# Fitting a nanobody to an antibiotic biosynthesis monooxygenase

How does a binder cover a surface where greasy side chains lie right beside charged ones? Burying nonpolar groups is usually favorable, but burying a charge costs energy unless a partner replaces the water it loses. This site, formed by helices and strands of an antibiotic biosynthesis monooxygenase from Maritimibacter, presents both kinds of chemistry.

Target sequence: MYKFIITIDCVPGGREKILARAPVAQAATRAEAGCLQYDFFACTDKPERLVFVETWQDRAAHDFHMEQGHTKDFIAFHEQFHDRLVFETVQPATDQ

Starting nanobody: EVQLVESGGGLVQAGGSLRLSCVASGITLGDNSLAWYRQPPGNERDWVATILLRVGVYADSVKGRFTVSRDNAKNTLYLQMNSLEPEDTATYYCWDAYHRIWGQGTLVTVSS

The structures and effects on binding described here are plausible estimates from structure prediction, and none has been measured. Residues are numbered sequentially along each chain, without an antibody numbering scheme.

At the start, the nanobody's CDR2 loop lies against the target's M66, F87 and nearby helical residues. Framework residues Y37 and W47 meet the target's E79, and CDR3 follows the target strand from D83 to V86. Each step mutates the nanobody and is compared with the working design, the best one so far.

## A35T and R54D

What happens with a threonine in CDR1 and a charge reversal in CDR2? The predicted effect is strongly negative. A35 only grazed the target's E79, while R54 formed a salt bridge with the target's D63. An aspartate could repel D63, but the variant has no reliable modelled position on the target, and neither mutation is tested alone.

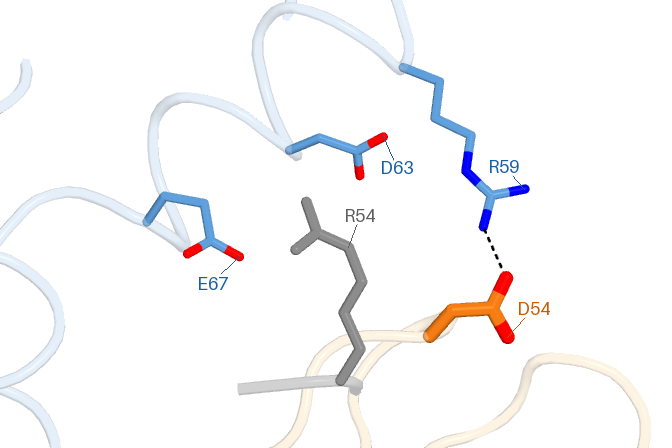
R54D near target R59, D63 and E67, with the old side chain gray, the new one orange and target residues blue. Here and below, any dashes link polar atoms that lie close in one sampled model; only those that persist from model to model count as bonds in the text.

## A97K

How does lysine compare with alanine at this CDR3 position? It brings a large predicted gain, and A97K enters the working design. Alanine offered only a backbone hydrogen bond to the target's L85. Lysine keeps it, forms a salt bridge with target E79, hydrogen-bonds to target H82 and to the backbone of both residues, and rests against H82 and R84. Binder R100 also gains a salt bridge with target D9. The flexible chain seems to deliver its positive tip into a cluster of hydrogen-bond acceptors.

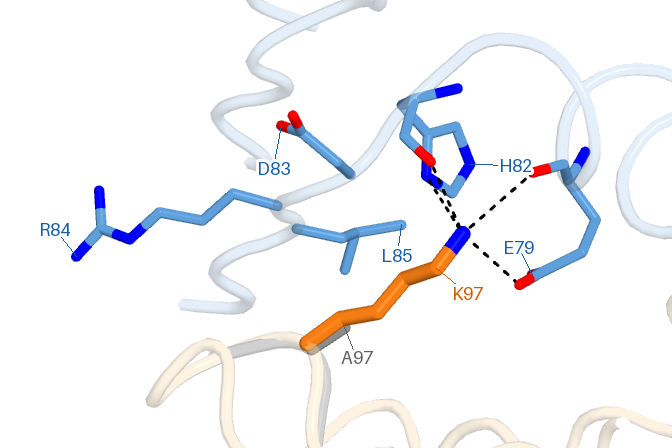
A97K with target E79, H82, D83, R84 and L85.

## K97S and Y98Q

What do serine and glutamine do side by side in CDR3? Predicted binding is greatly reduced. S97 keeps only the backbone bond to target L85, apparently too short to reach E79. Q98 still touches target V86 but trades its bond to R84 for one to L85. Losing the lysine's network is a likely cause, though the mutations come together.

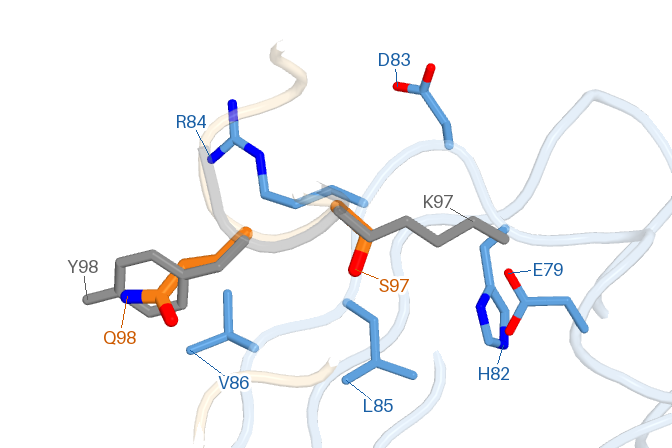
K97S and Y98Q beside target E79 and H82 through V86.

## L53H

How does histidine fare at this CDR2 position? Predicted binding is essentially unchanged, so leucine stays. L53 lay against the target's M66 and F87, whereas histidine leans on target H62, and binder L52 loses M66. Those nonpolar contacts seem dispensable in this design.

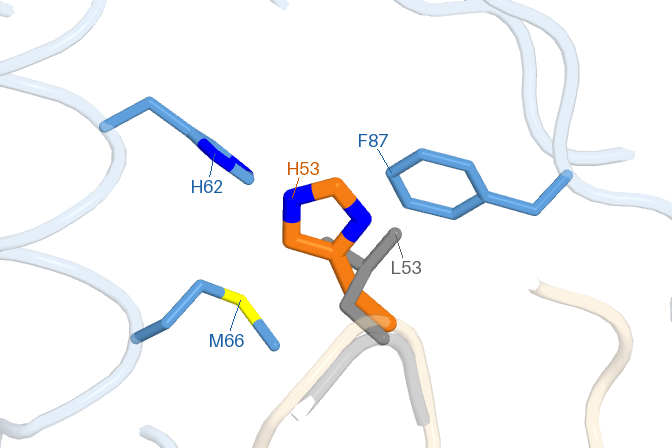
L53H with target H62, M66 and F87.

## K97R

Is arginine equivalent to lysine here? It comes out far behind in the prediction. Lysine had a defined place between the target's E79 and H82, but the arginine variant finds no dependable binding arrangement. The charge is the same, so the broad, flat guanidinium group may fit less well than a compact amine.

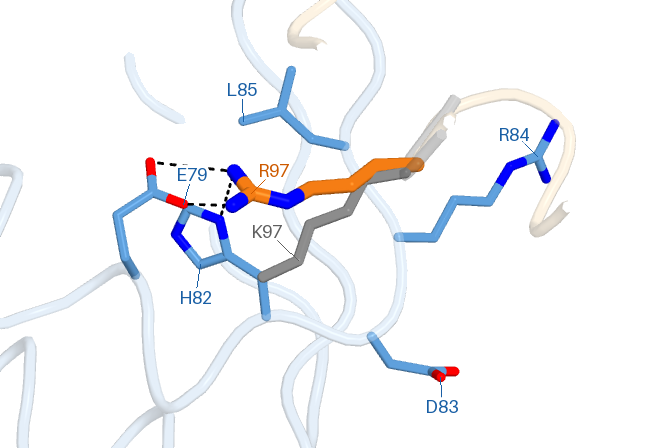
K97R with target E79, H82 and D83 through L85.

## Y98G

What follows when CDR3 loses this aromatic ring? The prediction barely moves, and tyrosine remains. Y98 covered the target's V86 and made a backbone hydrogen bond with R84. Glycine only skims that strand, while binder W95 settles against target D83. The ring appears to contribute little.

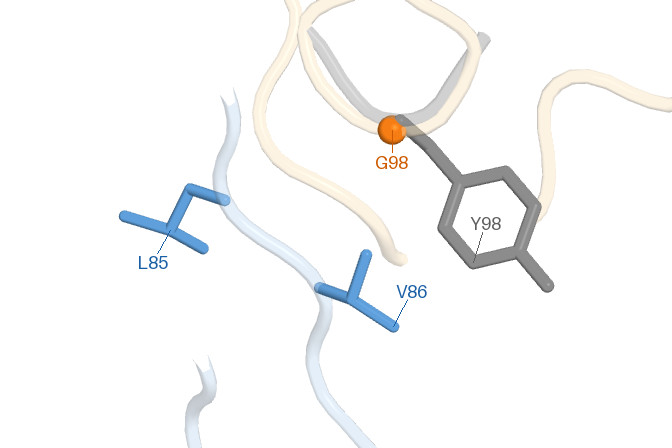
Y98G beside target L85 and V86.

## S33G

What does removing this small CDR1 side chain do? There is no clear predicted effect, and serine is kept. The contact with the target's L85 fades, and binder K97 loses its backbone bond to L85. Binder N32 picks up target V86, which may offset these losses.

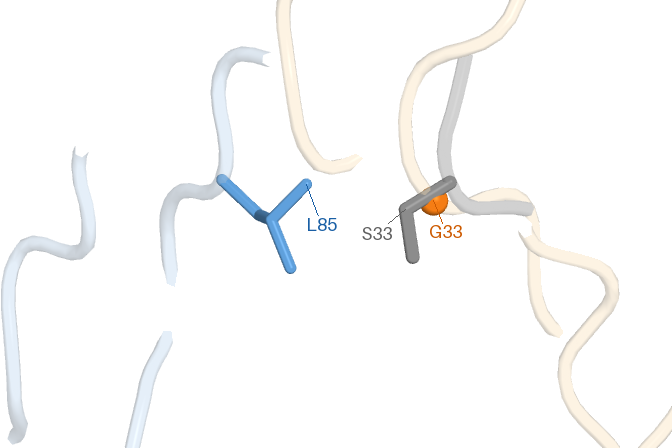
S33G beside target L85.

## L53G and Y98R

How does glycine in CDR2 combine with arginine in CDR3? The pair comes out about level in the prediction and is not adopted. Position 53 lets go of the target's M66 and F87, and binder R54 loses its salt bridge with target D63. R98 still touches target V86, without the bond to R84. The contacts do not explain why these losses cost so little.

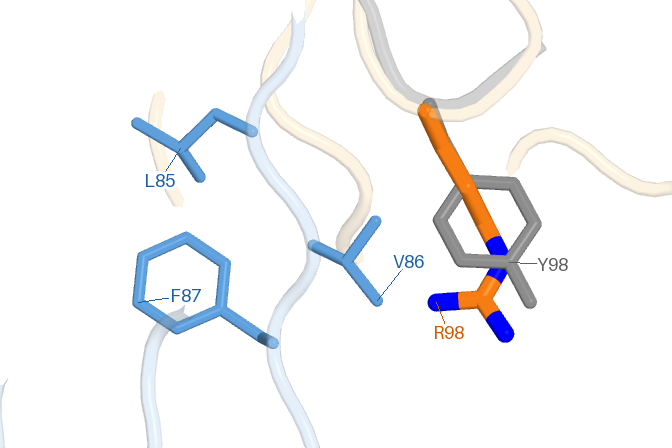
Y98R with target L85, V86 and F87.

## L53I and K97V

What about branched, nonpolar residues at both positions? The result is a large predicted loss, with no trustworthy placement on the target. Isoleucine resembles the leucine that touched target M66 and F87, but valine cannot reproduce lysine's polar bonds to target E79 and H82. That makes K97V the likelier cause, although it is not isolated.

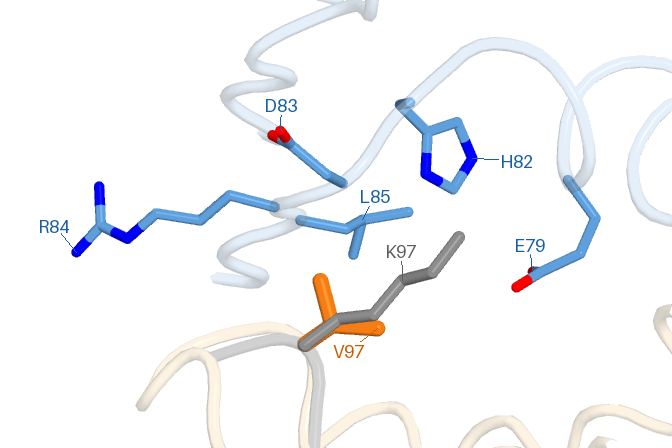
K97V with target E79 and H82 through L85, the variant laid onto the earlier design's pose.

## K97H

How does histidine compare with lysine? Predicted binding falls sharply. H97 hydrogen-bonds to the target's E79 and touches H82 and L85, but the salt bridge and backbone bonds are gone, as is binder R100's bridge to target D9. Shorter and usually neutral, histidine probably lacks both the reach and the charge.

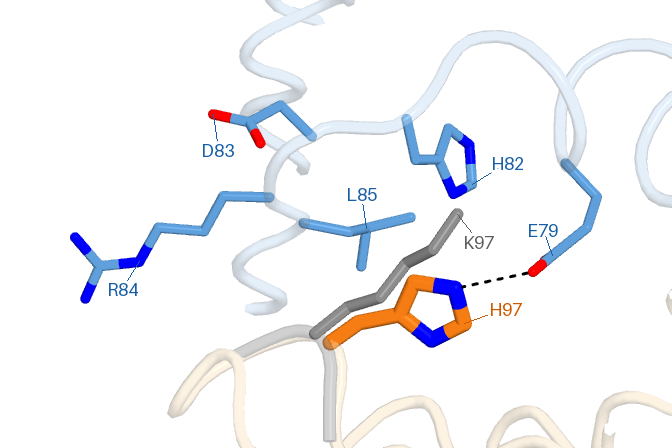
K97H with target E79, H82, D83, R84 and L85.

## W95N and Y98L

What comes of replacing both these CDR3 aromatics? Predicted binding stays about the same, and neither mutation is retained. W95 only brushed the target's D83, and asparagine makes no lasting contact. Leucine preserves tyrosine's contacts with target R84 and V86, while binder Y37 loses its hydrogen bond to target E79. Neither ring seems essential here.

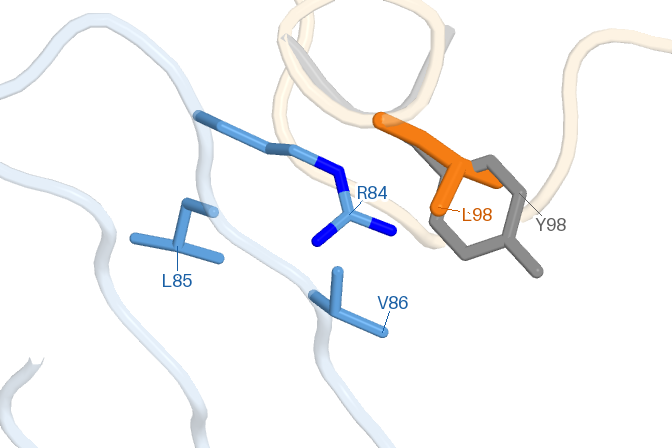
Y98L with target R84, L85 and V86.

## V55T and Y98R

What does threonine in CDR2 do alongside arginine in CDR3? Predicted binding is improved, and both join the working design. Threonine, close to valine in shape, keeps the contacts with target M66 and K72 and adds a hydrogen bond to E67. R98 meets target R84 and V86 as tyrosine did, while binder K97 loses its bonds to the backbone of target E79 and H82. The new hydroxyl is a plausible source of the gain, but the credit belongs to the pair.

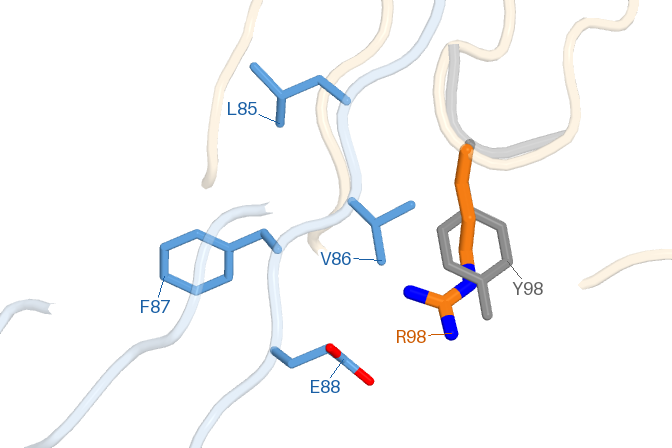
Y98R with target L85, V86, F87 and E88.

## R100Y

How does tyrosine perform at this CDR3 position? The predicted effect is negative. R100 formed salt bridges with the target's D9 and D83, despite lying near its positive R84. Tyrosine merely rests on D83. Pairing with the acids evidently outweighs any repulsion from R84.

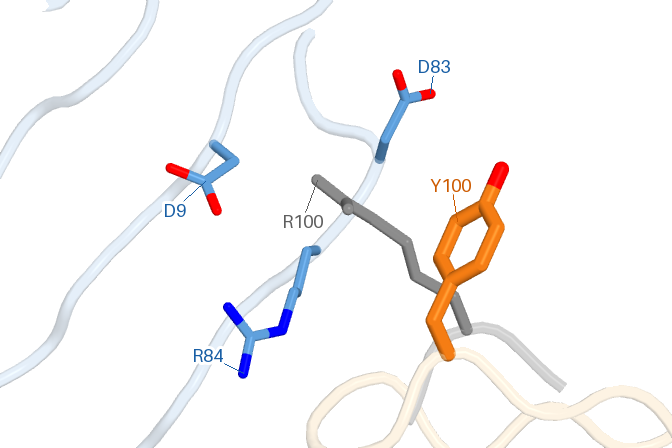
R100Y with target D9, D83 and R84.

## S33Y

What does a large aromatic do at this CDR1 position? It comes out ahead in the prediction, and S33Y is carried forward. Serine touched only the target's L85. Tyrosine spans target I75, H78, E79, H82 and L85 and hydrogen-bonds to E79, while binder K97 regains its bonds to the backbone of E79 and H82. The ring appears to fill space between helix and strand, with its hydroxyl suiting the nearby acid.

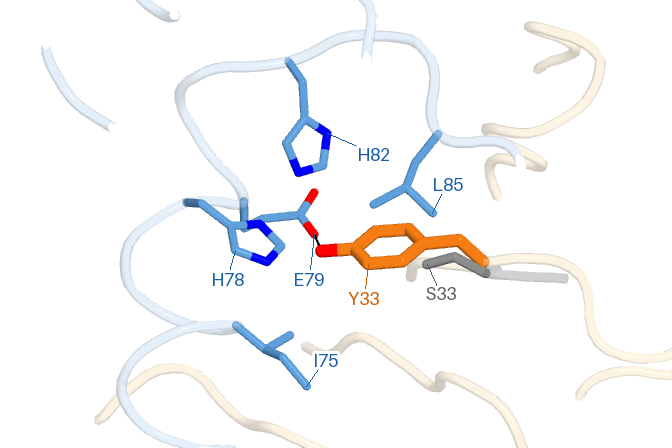
S33Y with target I75, H78, E79, H82 and L85.

## L53Q

How does glutamine fare in place of this leucine? It gives a predicted loss. Contacts with the target's M66 and F87 give way to a hydrogen bond with target Y2, and binder Y33 loses target I75, H78 and its bond to E79. Since position 53 tolerated earlier changes, the disturbance around Y33 may matter more than the leucine's own contacts.

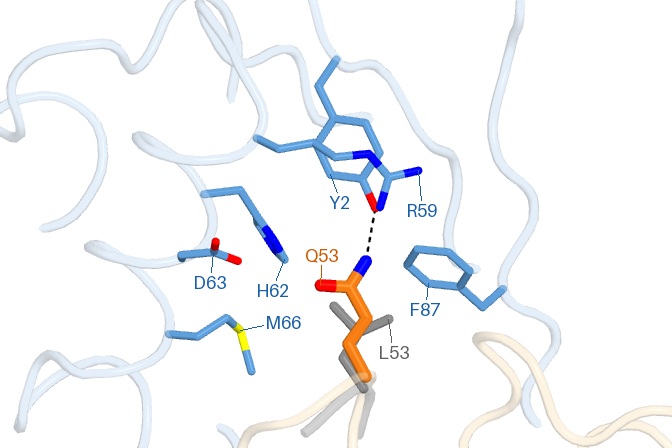
L53Q with target Y2, H62, M66 and F87.

## T55V and K97A

What if these positions return to their starting residues? Predicted binding is greatly reduced, and the complex cannot be modelled with confidence. Valine lacks the hydroxyl that bonded to target E67, and alanine cannot supply lysine's bonds to target E79 and H82. The earlier A97K result points to the lysine, though both reversions may contribute.

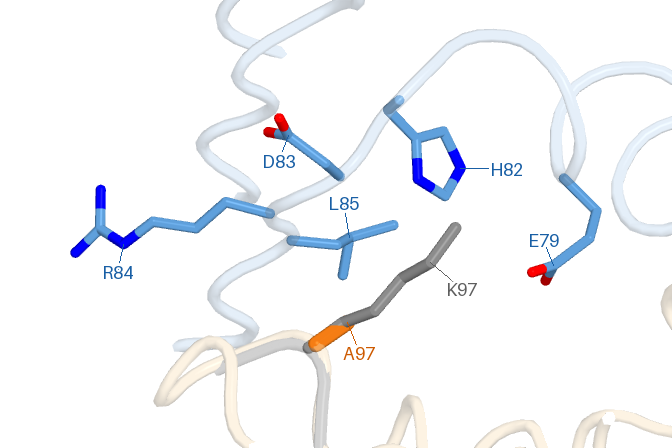
K97A with target E79 and H82 through L85, the variant laid onto the earlier design's pose.

## K97R

How does arginine behave with Y33 now in place? The predicted loss is again large. R97 keeps the salt bridge with target E79 and the hydrogen bond to H82, but not lysine's bonds to their backbone. Binder Y33 also loses target I75 and E79. A salt bridge alone seems insufficient, and the bulkier tip may crowd the tyrosine.

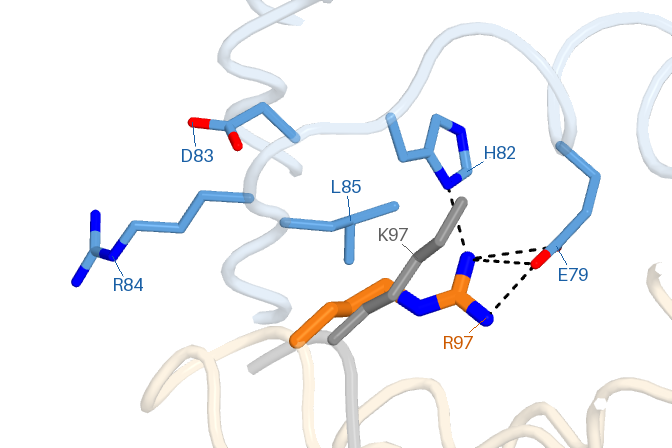
K97R beside target E79, H82, D83, R84 and L85.

## L53P and R98G

What do proline in CDR2 and glycine in CDR3 do together? They finish far behind in the prediction. P53 keeps target F87 but loses M66, and G98 gives up target V86 while bonding to R84 and L85 through backbone. Binder Y33 loses target I75, H78 and its bond to E79. Glycine was tolerated at 98 earlier, so proline's rigidity may be responsible, though this remains untested.

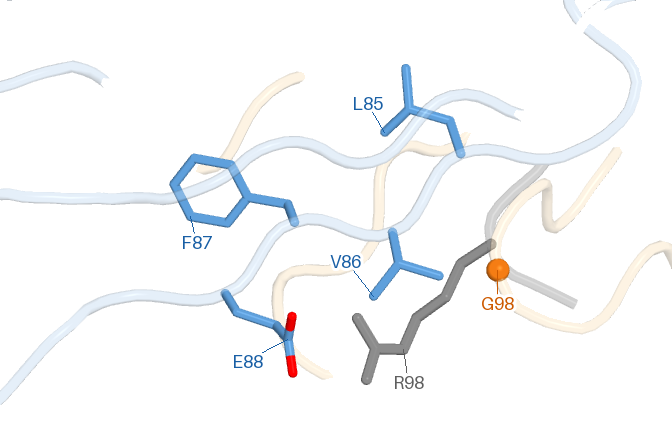
R98G with target L85, V86, F87 and E88.

## V57I

What does an extra methylene do at this CDR2 position? Predicted binding is reduced. Isoleucine keeps valine's contacts with target K72 and I75 and adds A76. However, binder Y33 loses target H78, binder Y37 sits less closely against target E79, and binder T55 loses a bond to the backbone of target M66. The added bulk may nudge the surfaces out of register.

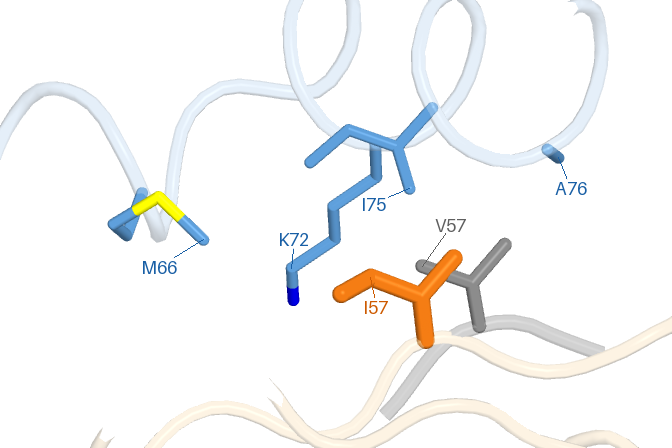
V57I with target M66, K72, I75 and A76.

## The resulting design

The best design carries S33Y, V55T, A97K and Y98R. It comes out far ahead of the start in the prediction, with a confidently modelled interface.

Final sequence: EVQLVESGGGLVQAGGSLRLSCVASGITLGDNYLAWYRQPPGNERDWVATILLRTGVYADSVKGRFTVSRDNAKNTLYLQMNSLEPEDTATYYCWDKRHRIWGQGTLVTVSS

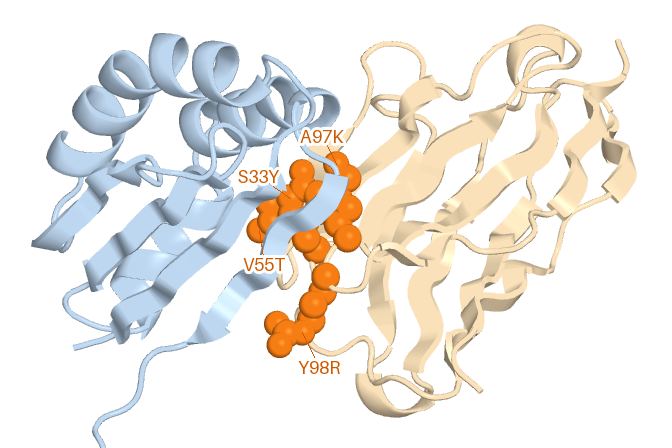
The final complex, with the target pale blue, the binder pale orange and side chains that differ from the start as orange spheres.

## What this target wants

The predictions favor an interface centered on the target's E79 and H82. Above all, they favor lysine at binder position 97, where its compact positive tip reaches both side chains and backbone. Tyrosine at 33 adds a broad contact beside it, and binder Y37, W47 and T50 also surround E79.

Further out, the predictions favor arginine at binder position 100, facing target D9 and D83, and valine over isoleucine at 57. Threonine at 55 suits the mixed surface of target M66, E67 and K72, although its predicted gain comes paired with Y98R. Position 98 accepts varied side chains, and leucine is the safest choice at 53 once Y33 is present.

The predictions argue against replacing K97, even with arginine, against removing the charge at 100, and against mutations that win a local contact while unsettling Y33.